Q: The target is a MaoC-like domain-containing protein from Rhodococcus.

Target sequence: MIPVYGRDLRIGDRFGLGSHAVTETEIIDFATTWDPQTFHTDRHAAAEGYFGGIIASGIHTLGIFQRLATVRHFTHWRIIAGRGVRELRFVRPVRPGDILTGFFVIENIRAARGTGDVITLEGTLVNQTRDTVFIMRTDIQVHHRPSDAHCDVLSKSGNCHDPSNAGASGP

Starting binder: SILERAAAFLNFLFDSDDDAAVAEQKRELLAAASSPEEFEQLYRFFFLTREVNGENPRFREIVSELLEEIAEQGEAYREAHG

Folding the sequences together gives this model.
Amino acid sequence: MIPVYGRDLRIGDRFGLGSHAVTETEIIDFATTWDPQTFHTDRHAAAEGYFGGIIASGIHTLGIFQRLATVRHFTHWRIIAGRGVRELRFVRPVRPGDILTGFFVIENIRAARGTGDVITLEGTLVNQTRDTVFIMRTDIQVHHRPSDAHCDVLSKSGNCHDPSNAGASGP
Amino acid sequence: SILERAAAFLNFLFDSDDDAAVAEQKRELLAAASSPEEFEQLYRFFFLTREVNGENPRFREIVSELLEEIAEQGEAYREAHG
């Protein structure tokens, strides 16, 4: 396994996430627990309502994005923590039978005080007819590699040879 | 559905470095398509997938070859059943 650190990433890098086939069963199961509105859980009520049928909770769609991103990429990243969500948009309903395909792009990278880089990414899910259904802009903090911890101070003067790494030794 | 199978193949392609296993899964996917509509659905899905996820050269190459095979087999299917 080759771990990814903050300095391995570049603004504009694009990461493909693969796809997820959305089933009615998963929509109802998720929403019964986490967002039990009748247009997510009750086929009859949903068919008679505004949406004309069952749709996924927006929170479920966020979970689909996060799962794809995690399975494909974040398990290899030295992630410290999620830092926040800048923007979350549920652009179109997600319905049983939809196939959602995802990607994210590195939008920005900035140094965090003492612990690594904060990466802003923009994630997108599109459906099988090429419609965008979901957009999220979010910040995650990723460790510096131990050798990277001193390079910002020394990058203008040369080599990074200091083995002491007091600022980078903890979670 | 054929698109559920297509999504499964896509995820297998992401997960596997075994080119022989990928080739086998590709043959199974193409064999599962049983109408002109299903070949069109496959083509549109993988065209989208290449546009969205095509940064990896291996992925791009395999999906580009698959698109050619879908088009060729879809045409052959239509002529054999039309």

A: All structures and outcomes here are computed predictions, not measurements.

Q: The first variant changes binder asparagine 11 to glutamate, phenylalanine 47 to aspartate and valine 52 to serine. Asn11 hydrogen-bonds to target Ser19 and Arg72, Phe47 grazes target Arg130, and Val52 contacts target Arg14, Thr101 and Phe103. Is this a gain-of-affinity combination?

A: No, predicted affinity falls. The variant has no reliable pose, so its contacts are unknown and no single substitution can be blamed.

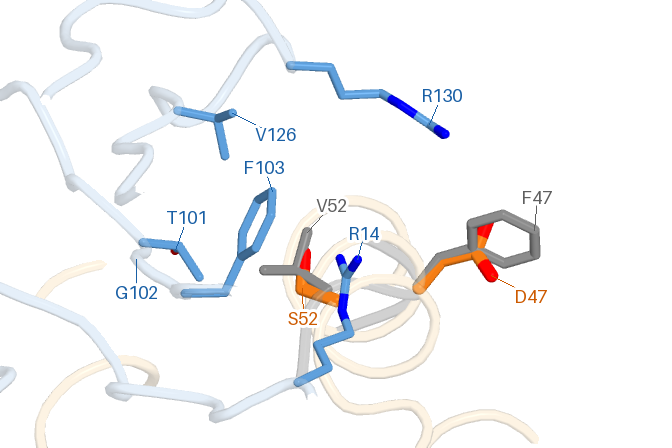
Valine 52 to serine and phenylalanine 47 to aspartate are overlaid on the earlier pose near target Thr101, Phe103 and Arg130, with old side chains gray, new ones orange and target residues blue. Throughout, dashed lines are the polar contacts of just the one model drawn; the description keeps to bonds found in a majority of the models.

Q: Binder Glu55, in a loop, rests against target Arg14. Does the glutamate 55 to leucine variant bind less well than the running best?

A: Yes, it is predicted to bind less well, and its placement is uncertain. A negative side chain may suit the neighboring arginine better than a hydrocarbon does.

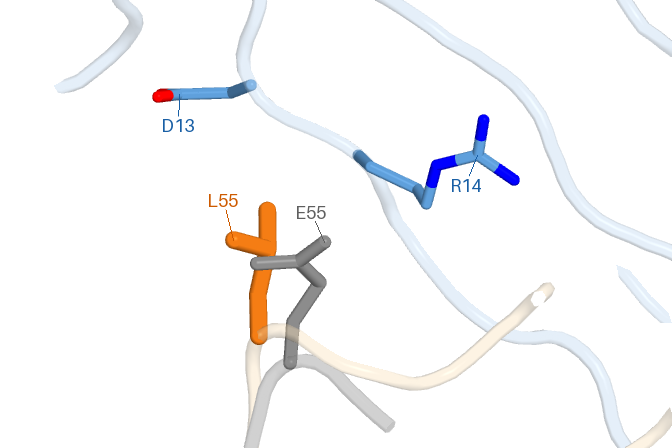
Glutamate 55 to leucine is shown with target Asp13 and Arg14.

Q: In binder helix 1, Leu10 lies on target Gly18, and Phe14 covers target Gly16, Gly18 and Arg72. Is binding preserved with leucine 10 to glutamate and phenylalanine 14 to leucine?

A: No, modelled binding is reduced, and no dependable pose emerges. Glycines leave the target's strand backbone exposed, and altering both residues that cover it may cost this design too much packing.

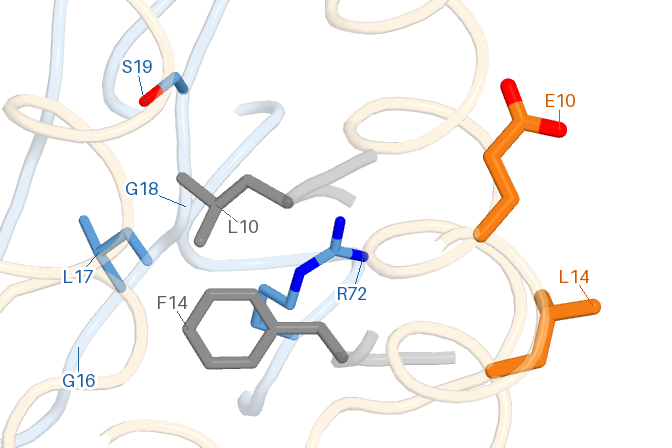
Leucine 10 to glutamate and phenylalanine 14 to leucine are overlaid on the earlier pose near target Gly16, Gly18 and Arg72.

Q: Binder Glu4 touches target Ala21, Asp15 forms a salt bridge with target Arg72, and Val52 sits on target Thr101 and Phe103. Do glutamate 4 to isoleucine, aspartate 15 to alanine and valine 52 to methionine together raise affinity?

A: No, they lower predicted affinity and leave the pose unresolved. Alanine cannot form the salt bridge, a plausible cost, though the other substitutions may contribute.

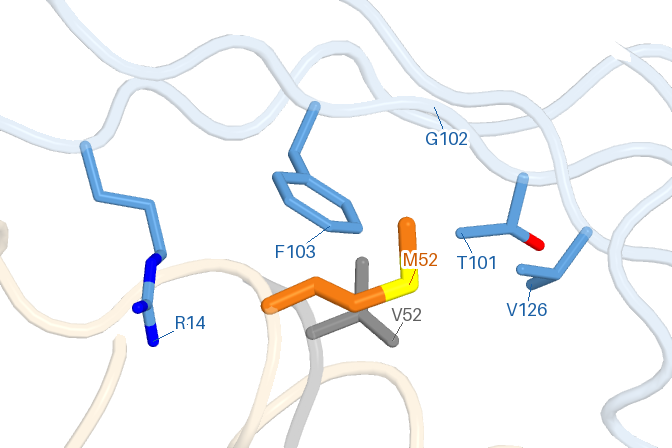
Valine 52 to methionine is shown with target Arg14, Thr101 and Phe103.

Q: Back at binder Glu55, beside target Arg14, does the glutamate 55 to glutamine variant bind less well?

A: Yes, computed binding is weaker, again without a trustworthy pose. Glutamine keeps the size but, like leucine, drops the charge, suggesting that charge helps here. The starting design remains the running best.

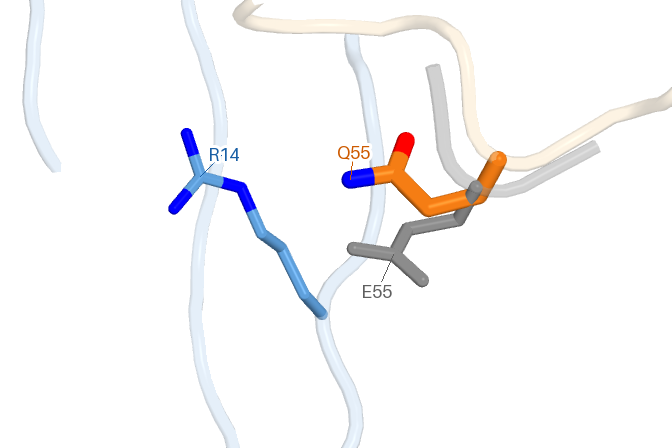
Glutamate 55 to glutamine is shown with target Arg14.

Q: Binder Leu10 lies against target Gly18. Is binding preserved in the leucine 10 to glutamine variant?

A: It is preserved and improved in the prediction, making this the running best. Gln10 still covers Gly18 and adds a hydrogen bond to target Ser19, which may explain the gain. Elsewhere, binder Asn53 shifts its hydrogen bond from the target's Gly102 backbone to that of Leu17, and Glu55 bonds to the backbone of target Gly16. Binder Phe14 leaves Gly16, and Glu51 loses its salt bridge with target Arg130.

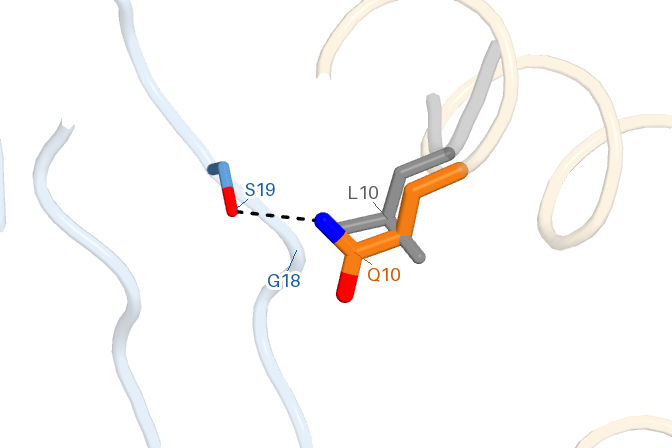
Leucine 10 to glutamine is shown with target Gly18 and Ser19.

Q: Binder Phe14 now rests on target Gly18 and Arg72. Is phenylalanine 14 to leucine alone a gain-of-affinity substitution?

A: No, it sharply reduces predicted affinity, and the binder cannot be placed reliably. This particular design seems to depend on the broad ring lying over the strand.

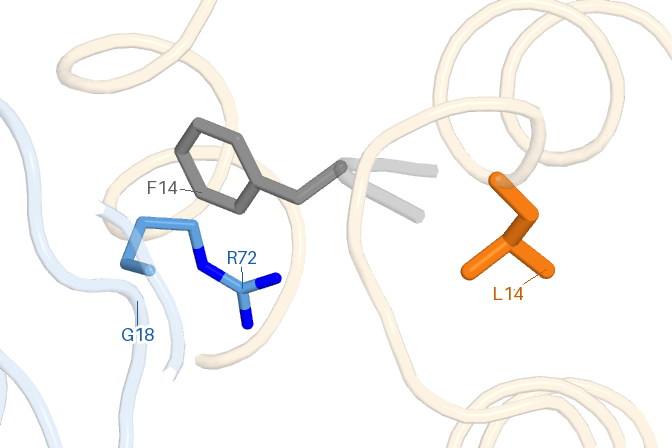
Phenylalanine 14 to leucine is overlaid on the earlier pose near target Gly18 and Arg72.

Q: In binder helix 3, Phe47 only brushes target Arg130, and Thr49 scarcely reaches target Ser19 and Thr101. With phenylalanine 47 to glutamate and threonine 49 to valine, does the variant bind less well than the running best?

A: No, it is predicted to bind better, and both substitutions carry forward. Glu47 only grazes Arg130, and Val49 has no lasting target contact. Binder Glu51 regains its bridge to Arg130, Phe14 reaches target Leu17, and Leu48 replaces Val52 on Thr101. Binder Phe45 leaves target Ile99, and Val52 loses its backbone hydrogen bond to target Arg14. The benefit may be indirect, through how the helix sits, and neither substitution can be credited alone.

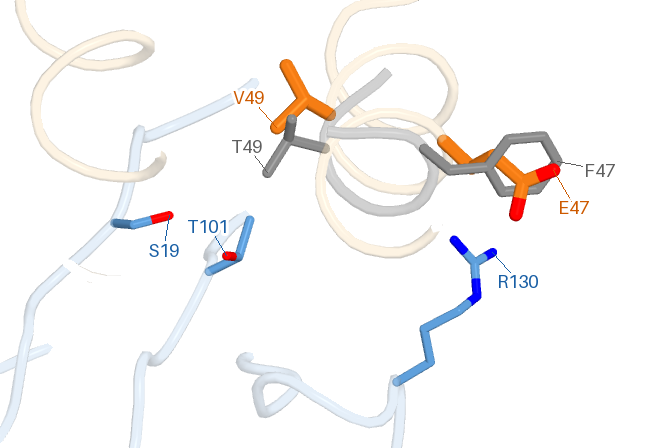
Phenylalanine 47 to glutamate and threonine 49 to valine are shown with target Ser19, Thr101 and Arg130.

Q: Binder Val52 now leans on target Phe103. Is binding preserved with valine 52 to arginine?

A: No, predicted binding is reduced. Arg52 keeps that contact and hydrogen-bonds to target Thr124, while binder Leu48 shifts from target Thr101 to Phe103, and binder Glu47 takes over from Glu51 at target Arg130. Accommodating a long, positive side chain may cost more than the new bond returns.

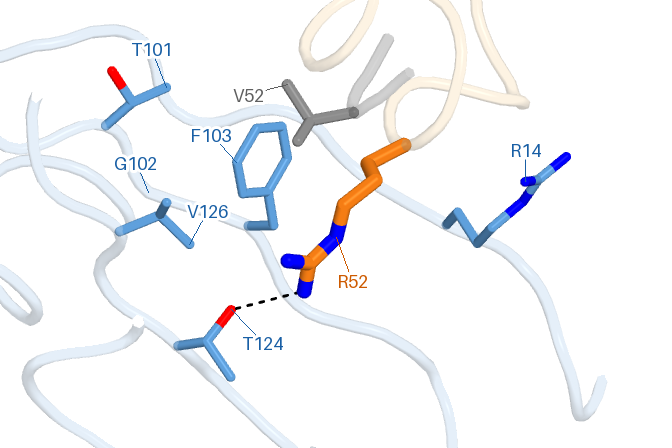
Valine 52 to arginine is shown with target Arg14, Phe103 and Thr124.

Q: At that same contact with target Phe103, is valine 52 to alanine a gain-of-affinity substitution?

A: No, computed affinity is about unchanged, so valine stays. Binder Ala52 still touches Phe103 and makes a backbone-to-backbone hydrogen bond with target Gly16, while Leu48 loses touch with target Arg130. A small nonpolar residue appears sufficient.

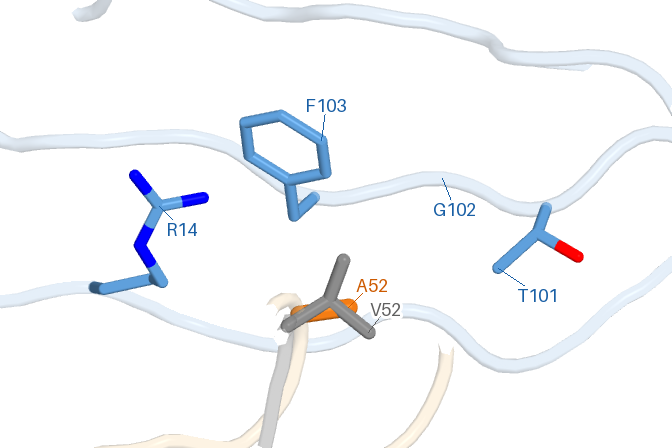
Valine 52 to alanine is shown with target Thr101 and Phe103.

Q: Binder Gln10 contacts target Gly18 and Ser19, and Asn11 hydrogen-bonds to that serine's backbone. Does the variant with glutamine 10 to glutamate and asparagine 11 to aspartate bind less well?

A: No, it is expected to bind about as well, and the running best stands. Both new carboxylates form salt bridges with target Arg72, but the Ser19 bonds disappear, binder Asp15 loses its own bridge to Arg72, and Phe14 leaves target Leu17 and Gly18. The gains and losses seem to cancel.

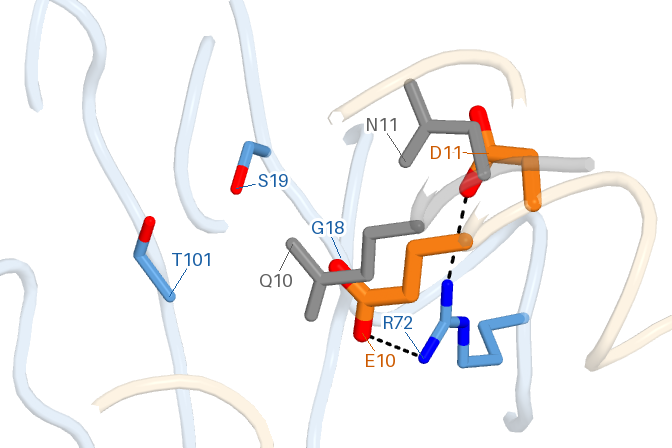
Glutamine 10 to glutamate and asparagine 11 to aspartate are shown with target Gly18, Ser19 and Arg72.

Q: Binder Phe14 covers target Leu17, Gly18 and Arg72; Leu48 meets target Thr101, Val126 and Arg130; and Glu55 lies near the like-charged target Asp13. Is binding preserved with phenylalanine 14 to aspartate, leucine 48 to histidine and glutamate 55 to glutamine?

A: No, predicted binding is greatly reduced, with no credible pose. Making two hydrophobic contact residues polar probably outweighs any relief of charge repulsion.

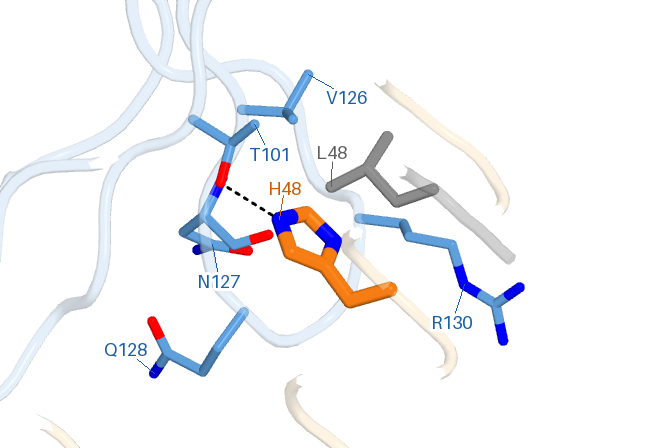
Leucine 48 to histidine is shown with target Thr101, Val126 and Arg130.

Q: Binder Asp15 pairs with target Arg72, and Asn53 just skims target Gly16. Do aspartate 15 to arginine and asparagine 53 to tyrosine bring a gain in affinity?

A: No, modelled affinity drops steeply. Tyr53 lies on Gly16 and hydrogen-bonds to the backbone of target Gly18, but Arg15 finds no steady partner. Replacing a salt bridge with a positive charge near Arg72 is a likely cost, though the tyrosine's effect cannot be separated.

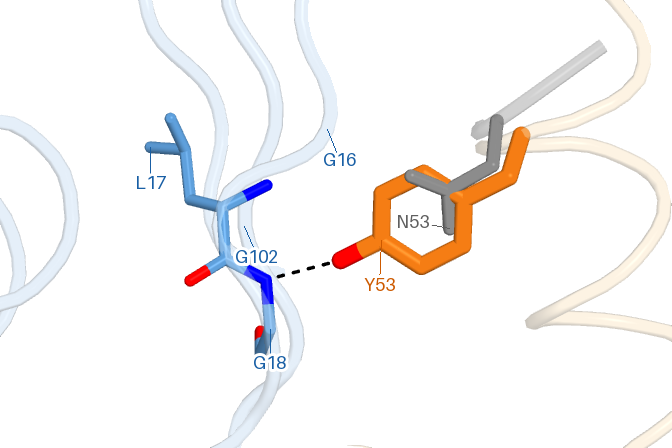
Asparagine 53 to tyrosine is shown with target Gly16, Leu17 and Gly18.

Q: Binder Asp15 and Glu51 bridge to target Arg72 and Arg130, respectively. Does the variant with aspartate 15 to lysine and glutamate 51 to leucine bind less well?

A: Yes, far less well in the prediction. Lys15 makes no stable target contact, and Leu51 only brushes target Arg14 and Arg130. Losing both salt bridges probably explains the drop.

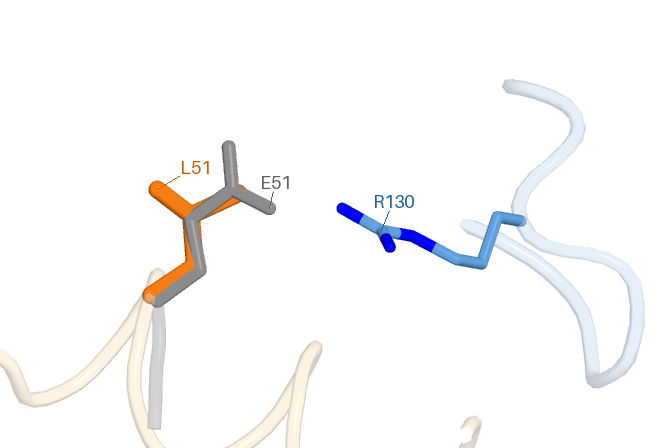
Glutamate 51 to leucine is shown with target Arg130.

Q: Binder Gln10 contacts target Gly18 and Ser19, Phe14 covers target Leu17, Gly18 and Arg72, and Asn53 grazes target Gly16. Is binding preserved with glutamine 10 to glutamate, phenylalanine 14 to leucine and asparagine 53 to histidine?

A: Predicted binding is preserved and improved, and this becomes the running best. Glu10 lies on Gly18 and hydrogen-bonds to both the backbone and side chain of Ser19. Leu14 touches only Arg72, and His53 settles against Gly16. Binder Val52 regains target Thr101, and Glu55 is no longer close to target Asp13.

The same Glu10 and Leu14 fare worse in the starting design, so context matters. Binder His53, Glu47 or Val49 may help the helices sit so that the Ser19 bonds offset the missing ring, but no variant isolates the cause.

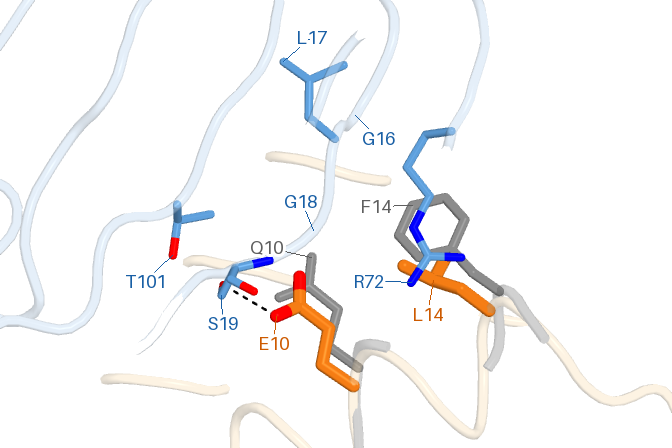
Glutamine 10 to glutamate and phenylalanine 14 to leucine are shown with target Gly18, Ser19 and Arg72.

Q: Binder Leu48 nestles against target Val126 and Arg130. Is leucine 48 to threonine a gain-of-affinity substitution?

A: No, it reduces predicted affinity, so leucine stays. Thr48 keeps Arg130 but loses Val126, and binder Asn11 loses its bond to the backbone of target Ser19. Threonine is probably too short and polar for this patch.

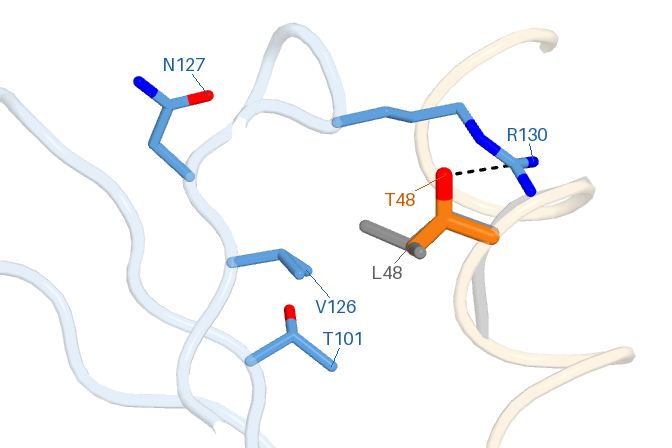
Leucine 48 to threonine is shown with target Val126 and Arg130.

Q: Which design is best overall?

A: It combines leucine 10 to glutamate, phenylalanine 14 to leucine, phenylalanine 47 to glutamate, threonine 49 to valine and asparagine 53 to histidine. It is predicted to bind far better than the start, with a confidently modelled interface.

Final binder: SILERAAAFENFLLDSDDDAAVAEQKRELLAAASSPEEFEQLYRFFELVREVHGENPRFREIVSELLEEIAEQGEAYREAHG

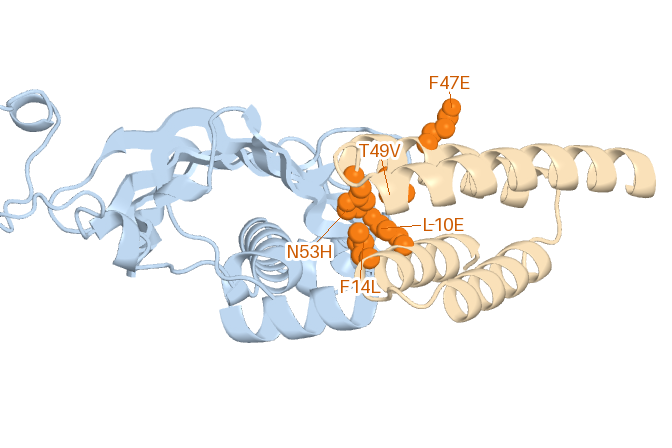
The final complex is shown with the target pale blue, the binder pale orange and side chains that differ from the start as orange spheres.

Q: What does this target want from a binder?

A: The predictions favor close packing across its strands, flanked by acids that meet its arginines: binder Asp15 with target Arg72, and Glu51 with target Arg130. They favor hydrogen bonds to target Ser19 from binder Asn11 and from glutamine or, in suitable surroundings, glutamate at position 10.

Hydrophobic contact comes from binder Leu3 on target Ile99 and Gln128, Phe45 on target Ser19 and Ile99, Leu48 on target Val126, and valine or alanine at 52 on target Phe103. Binder position 14 suits a hydrophobic residue, with leucine succeeding only alongside the other final substitutions, including His53 against target Gly16.

The predictions disfavor arginine at binder position 52, threonine at 48, combinations that remove Asp15 and, at least in the starting design, a neutral residue at 55. They also suggest judging each substitution in context, since a new hydrogen bond or salt bridge can displace an existing one.